Tuning a nanobody against ribosomal protein uS4

The starting design is a nanobody (VHH) modelled against a patch of strands and loops on small ribosomal subunit protein uS4 from Chloroflexota. Every structure and binding effect here is computed, not measured.

Target: MLERQFKRFFAEAENQPGVTGDSFMLLLERRLDNVVYRLGLADSRAQARQLVRHGHILVGGKKLDIPSYLVREADVISFREQSTKTAYYKRVLEVIDSKAVPGWLTIDKKTLACKVSSLPTSGDLDQKLNVQAAVEYYSR

Starting nanobody: EVQLVESGGGLVQAGGSLRLSCVASGINVRYSNLAWYRQPPGNERDWVATILYEALFYADSVKGRFTVSRDNAKNTLYLQMNSLEPEDTATYYCWDYRNNIWGQGTLVTVSS

The predicted pose of the binder on its target:
């Protein structure tokens, strides 16, 4: 899955006009695991990926356990009901007010639900990621 | 087959109120990611509000004036519009995200 998904993401970026590196990174920004991290619902992308893989995350009200799912405008991302009863969820609620959320995402901090308000632009990219690091991370 | 039918539009004076209805069939509004959009004359369709379970999201231009709700027994989504302004004049559509289905729209005209 990761290698096939990676090749698809890279091929998609090559089909877009403009800088291939930026286009590739913009697609990676849309990954469900990245979004869960950027919302402050997880402390690392690895933790976010595990939250998604273990079925804690809904998109549009339905479980979606595919970390590489590319979020679309109007998606609503939330926790499963059973997951809202855990100590982890309650800790996230306690600290969520201190988390910065990218402008292309809107979070309801009371329910920890997020709406994808727009697709990301180059200004939304995480400065700590670059193409080579991203390739190494997602190629494993 | 999924169908959405809006109603409740009409002519109203600025400062007035209207409640729009969107009756759904083929989906259960209780569990659906549903939204209201509007298309002002001569312009593109703009997002207004979204509801999924207890999560509510509103465009900045309507926050505090518009409220989304639903009646699960009637399988109906509502948009309560208060303190209407001429800029709110538009055709209002409900939208089902999952199936990408739009209603036919209901026209709201706000006169000054």
């Amino acid at each position: 899955m990761l290698e096939r998904q990676f090749k698809r993401f890279f091929a998609e970026a090559e089909n877009q006009p403009g800088v291939t590196g930026d286009s590739f990174m913009l697609l990676l920004e849309r990954r469900l695991d990245n979004v869960v991290y950027r919302l402050g619902l997880a402390d690392s992308r690895a933790q976010a990926r595990q939250l998604v893989r273990h079925g804690h995350i809904l998109v549009g009200g339905k479980k979606l356990d595919i970390p590489s799912y590319l979020v679309r405008e109007a998606d609503v991302i939330s926790f499963r009901e059973q997951s809202t009863k855990t100590a982890y969820y309650k800790r996230v609620l306690e600290v969520i007010d201190s988390k910065a959320v990218p402008g292309w995402l809107t979070i309801d901090k009371k329910t920890l639900a997020c709406k994808v308000s727009s697709l990301p632009t180059s200004g939304d990219l995480d400065q700590k990621l670059n193409v080579q690091a991203a390739v190494e991370y997602y190629s494993r | 087959e999924v169908q959405l039918v809006e109603s409740g539009g009409g002519l109203v004076q600025a400062g007035g109120s209207l409640r729009l209805s969107c009756v759904a069939s083929g989906i259960n509004v209780r569990y659906s990611n549903l939204a209201w959009y509007r298309q002002p004359p001569g312009n593109e369709r703009d997002w207004v509000a979204t509801i999924l379970y207890e999560a509510l999201f509103y465009a900045d231009s309507v926050k505090g004036r518009f409220t989304v709700s639903r009646d699960n027994a009637k399988n109906t989504l509502y948009l309560q519009m208060n303190s209407l302004e001429p800029e709110d004049t538009a055709t209002y559509y409900c939208w089902d995200y999952r199936n990408n289905i739009w209603g036919q729209g209901t026209l709201v005209t706000v006169s000054s």

Numbering runs sequentially along each chain, without an antibody scheme. The nanobody's CDR2 lays F57 across target T106, D108, A113, C114 and K115, and L52 against target G60 and V76. Framework W47 leans on target K115, while binder N33, W95 and Y97 gather around target A74. Each mutant is made from the best design so far, called the template.

1. Y to H at position 31 changes a CDR1 residue with no consistent target contact. If it is introduced, the predicted verdict for binding is impairment. The mutant cannot be placed reliably on the target, and the contacts don't explain why. Y31 stays.

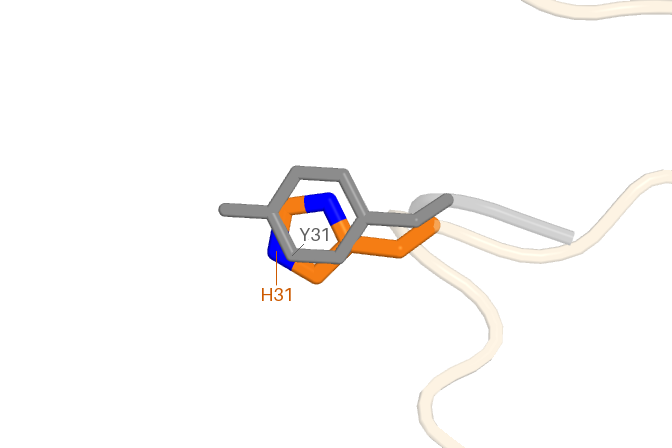
Y to H at position 31, overlaid on the template's pose, with the old side chain gray and the new one orange; target residues, blue in close-ups, are too distant to appear. Only one of the repeated predictions is pictured each time, with dashes for its possible hydrogen bonds; the text goes by what most predictions agree on, which may be fewer bonds.

2. This mutant combines N to Y at position 33, T to S at 50 and E to Y at 54. N33 hydrogen-bonds to the backbone of target A74, T50 rests on target K115, and E54 grazes target T111. The variant is predicted to bind more avidly than the template, and replaces it. Y33 keeps the hydrogen bond and adds packing against target A74 and V76, though binder Y97 loses its contact with A74. S50 and Y54 only brush target K115 and T111, respectively. The ring at 33 plausibly covers more nonpolar surface, but this mutant cannot separate the three effects.

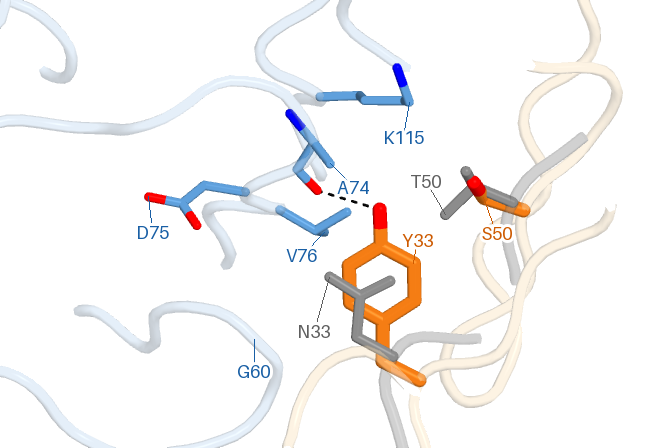
N to Y at position 33 and T to S at 50, with target G60, A74, D75, V76 and K115.

3. Y to R at position 53 replaces a CDR2 ring that skims target G61. Relative to the template, it strengthens the predicted association and is carried forward. R53 just reaches target E81, so attraction between opposite charges is a reasonable explanation, although the contact is marginal.

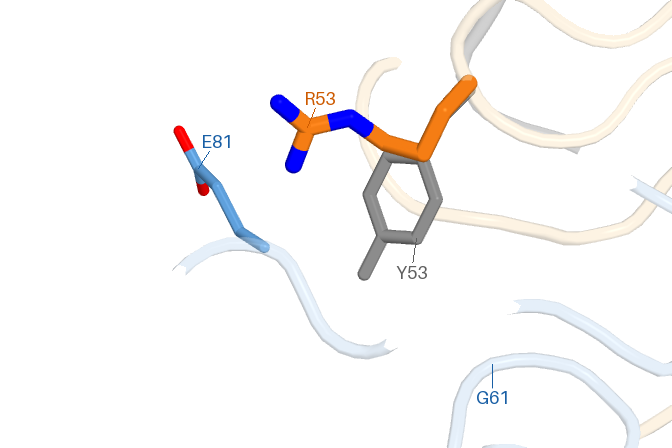
Y to R at position 53, with target G61 and E81.

4. R to E at position 98 reverses a CDR3 charge lying against the similarly positive target K62. Engineered into the template, it leaves modelled binding about the same, so R98 stays. E98 still lies against K62 and now forms a salt bridge with it. The cost of taking water away from the charges may offset their attraction.

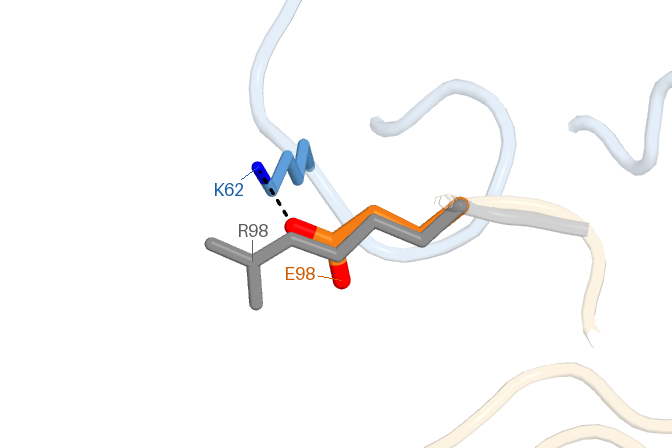
R to E at position 98, with target K62.

5. R to Y at position 98 swaps that same neighbour of target K62 for a neutral ring. Checked in silico, it looks like a downgrade. Y98 contacts target G60 and K62 and hydrogen-bonds to the G60 backbone, but binder F57 comes away from target T106 and D108. The local gain may shift the nanobody at the expense of more valuable packing.

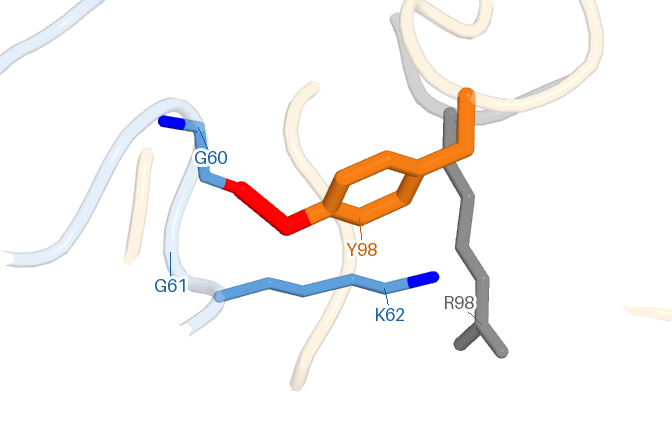
R to Y at position 98, with target G60, G61 and K62.

6. F to T at position 57 removes the ring that spans target V76, T106, D108 and A113 through K115 in the template. The computed verdict for binding is severe impairment. No dependable pose emerges, probably because a short, polar threonine cannot cover that broad strand surface.

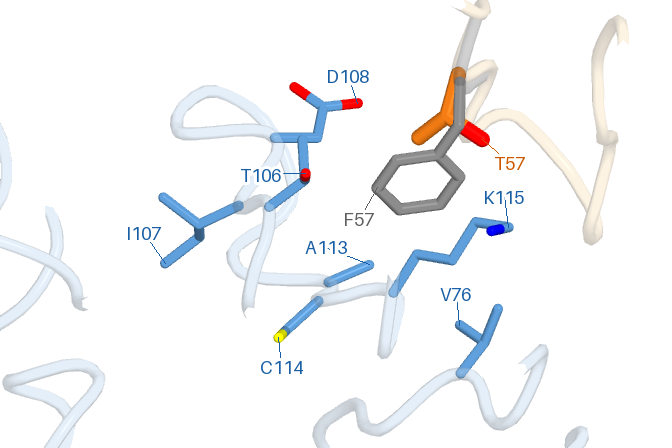
F to T at position 57, overlaid on the template's pose, with target V76, T106 to D108 and A113 to K115.

7. N to D at position 100 adds a negative charge at a CDR3 site with no lasting target contact. This variant is expected to bind far less avidly than the template. Its placement is uncertain, and direct contacts offer no explanation. An effect on the loop's shape is one possibility.

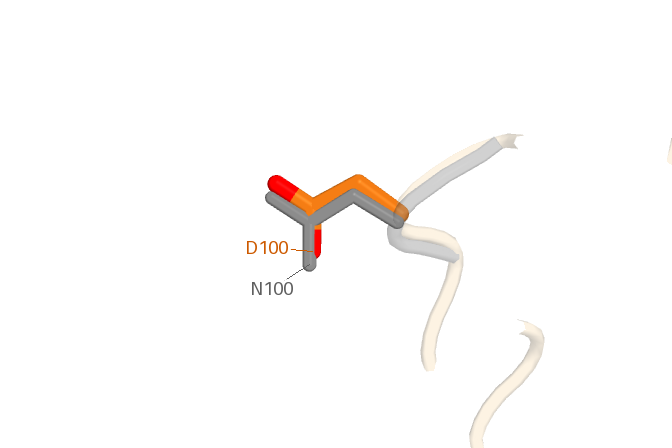
N to D at position 100, overlaid on the template's pose, with no target residue near enough to draw.

8. F to M at position 57 puts a flexible hydrophobic chain in place of the ring over the target's T106 and A113 strands. Relative to the template, it greatly weakens the modelled association, leaving no reliable pose. Taken with the threonine result, this suggests that the site needs a flat, rigid ring and that hydrophobicity alone is not enough.

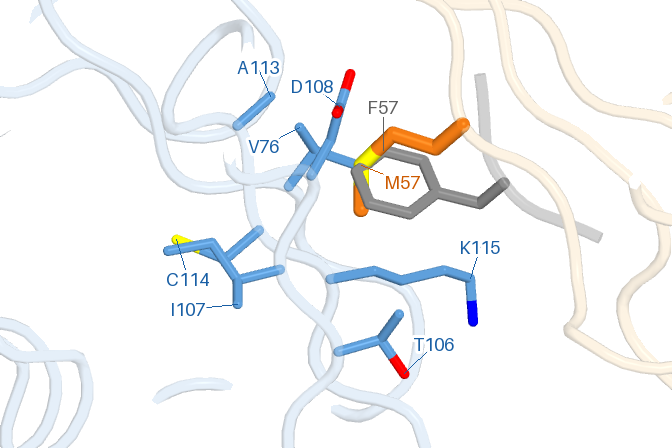
F to M at position 57, with target V76, T106 to D108 and A113 to K115.

9. A to G at position 55 trims a CDR2 residue that lightly touches target D108, T111 and A113. Built into the template, it sharply loosens predicted binding, and the complex has no convincing arrangement. So little contact is at stake that glycine's flexibility seems the likelier cause, perhaps unsettling the loop that presents binder L52 and F57.

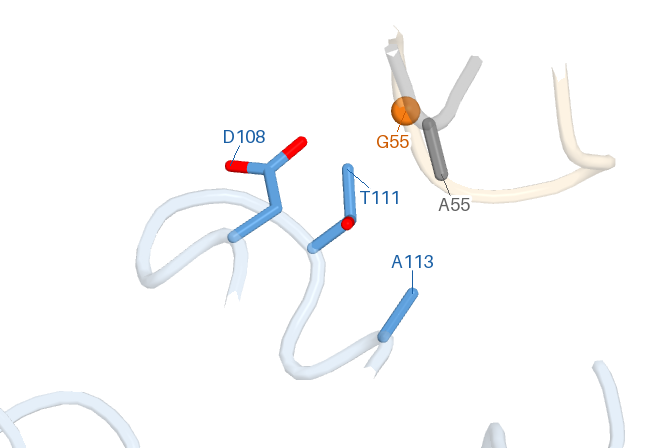
A to G at position 55, overlaid on the template's pose, with target D108, T111 and A113.

10. Y to W at position 33 enlarges the residue that sits on target A74 and V76 and hydrogen-bonds to the A74 backbone. In silico, it looks like a major downgrade, with no trustworthy pose. Asparagine and tyrosine both make that bond, whereas tryptophan may be too bulky or the wrong shape to do so.

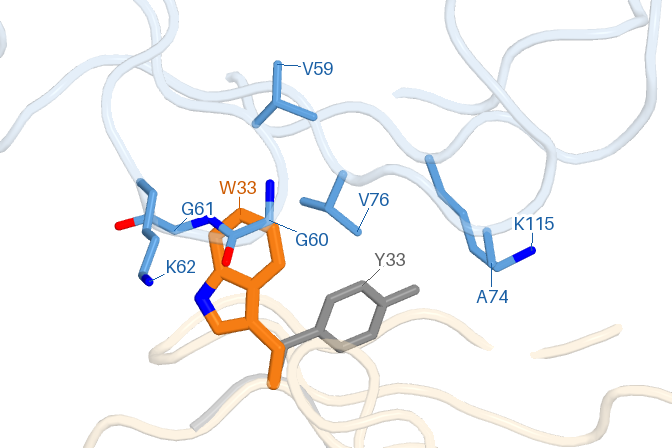
Y to W at position 33, overlaid on the template's pose, with target residues including G60, A74, V76 and K115.

11. Y to G at position 97 deletes a CDR3 side chain that rests on target G60 and hydrogen-bonds to target D75. With it introduced, the predicted verdict is heavy impairment. The mutant finds no clear binding position, plausibly because it gives up both interactions and makes the loop floppier.

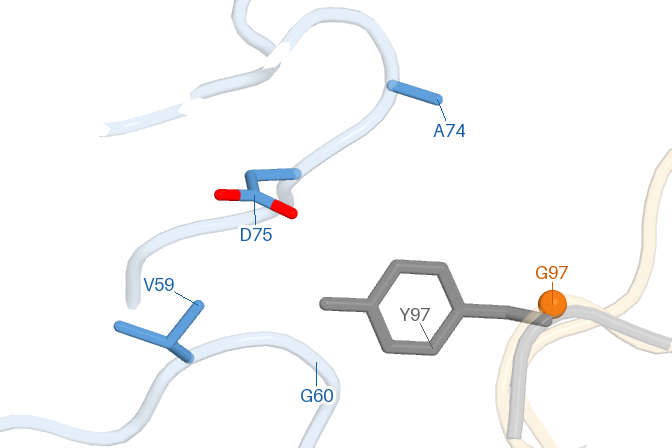
Y to G at position 97, overlaid on the template's pose, with target V59, G60, A74 and D75.

12. Here S to T at position 50 comes with Y to W at 97 and R to H at 98. On the target, the serine grazes K115, the tyrosine engages G60 and D75, and the arginine meets K62. The variant is predicted to bind much less avidly than the template, and its pose is unresolved. Since the starting design accommodates T50, suspicion falls on the CDR3 pair, though neither substitution is isolated.

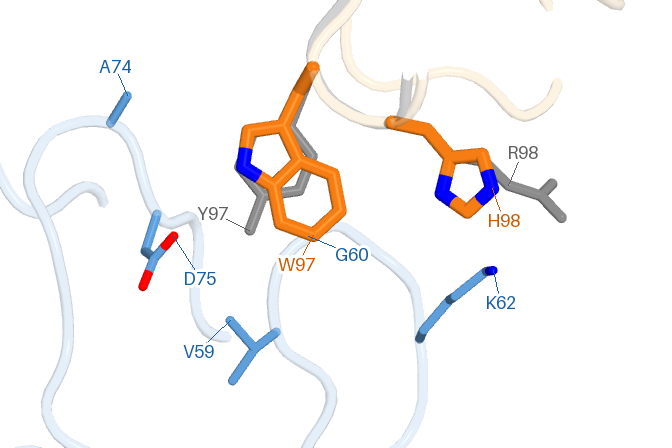
Y to W at position 97 and R to H at 98, overlaid on the template's pose, with target V59, G60, K62, A74 and D75.

13. Y to E at position 54 restores the starting residue where the tyrosine skims target D108 and T111. It strengthens the computed association, and this mutant becomes the template. E54 touches the same residues just as lightly, so its own contacts don't explain the gain, although binder R53 forms a salt bridge with target E81 in this model. The result suggests that mutant 2 owes its advantage to position 33, position 50 or both.

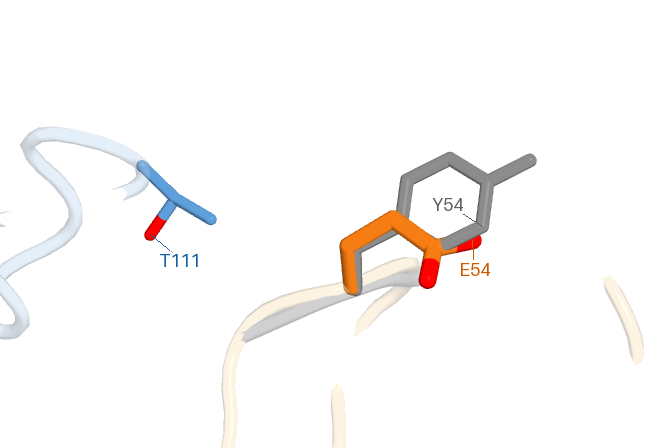
Y to E at position 54, with target T111.

14. This mutant takes Y to P at position 33, L to F at 52 and A to I at 55. Y33 holds target A74 and V76, L52 covers target G60, G61 and V76, and A55 brushes target D108, T111 and A113. Together, the substitutions greatly loosen predicted binding. The nanobody moves to another surface, with P33 on target V135, F52 on target F10, A134, V135 and Y138, and I55 on target F9, F10, A13 and F24. The original fit is probably disrupted, and the new hydrophobic contacts do not appear to compensate.

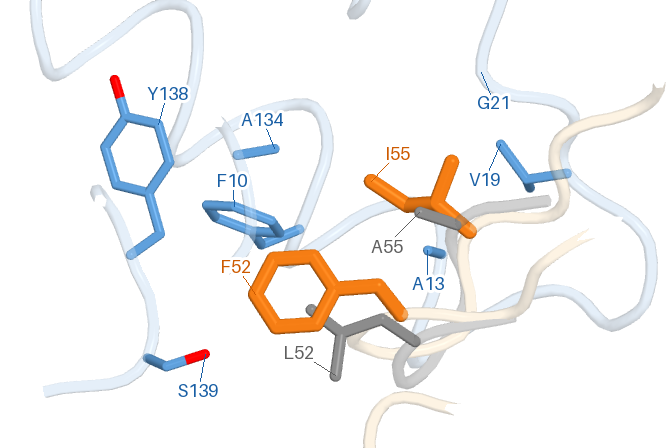
L to F at position 52 and A to I at 55, with the template overlaid on the mutant's pose near target F10, A13, A134 and Y138.

15. L to W at position 52 joins R to H at 53 and Y to N at 97. L52 lies on target G60, G61 and V76, R53 pairs with target E81, and Y97 engages target G60 and D75. Checked computationally, the set looks like a large downgrade, with no credible pose. Crowding at 52, lost charge at 53 and shorter reach at 97 could each contribute.

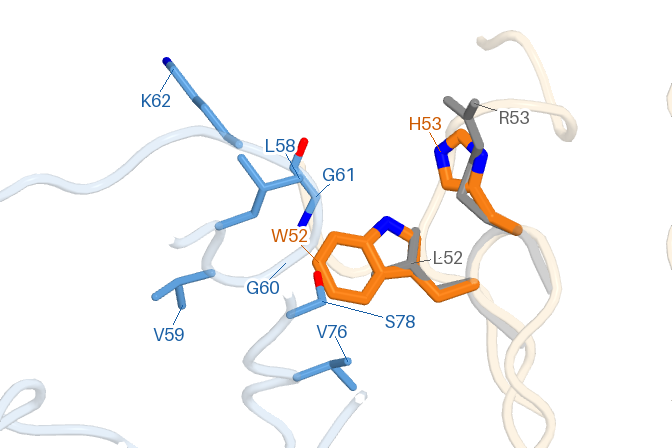
L to W at position 52 and R to H at 53, overlaid on the template's pose, with target L58 to K62, V76 and S78.

The best design is mutant 13, predicted to bind far better than the start. It carries N to Y at position 33, T to S at 50 and Y to R at 53.

Final nanobody: EVQLVESGGGLVQAGGSLRLSCVASGINVRYSYLAWYRQPPGNERDWVASILREALFYADSVKGRFTVSRDNAKNTLYLQMNSLEPEDTATYYCWDYRNNIWGQGTLVTVSS

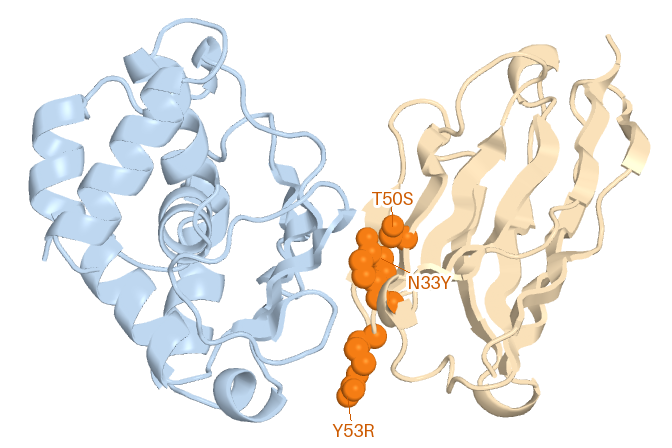
The final complex, with the target pale blue, the nanobody pale orange and the side chains that differ from the start as orange spheres.

For this target, the predictions favor a flat aromatic ring at binder position 57, spread over the target's T106 and A113 strands. They also favor tyrosines at 33 and 97, which combine packing with hydrogen bonds to the target's A74 backbone and to D75, and a positive side chain at 53 facing target E81. Binder W47, L52 and W95 complete the packing, though none is tested alone. Position 98 accepts arginine or glutamate better than tyrosine, and 54 prefers glutamate to tyrosine.

The predictions argue against losing the ring at 57, putting tryptophan at 33, or putting glycine at 55 or 97. They also favor keeping binder Y31 and N100, even though neither makes steady contact with the target.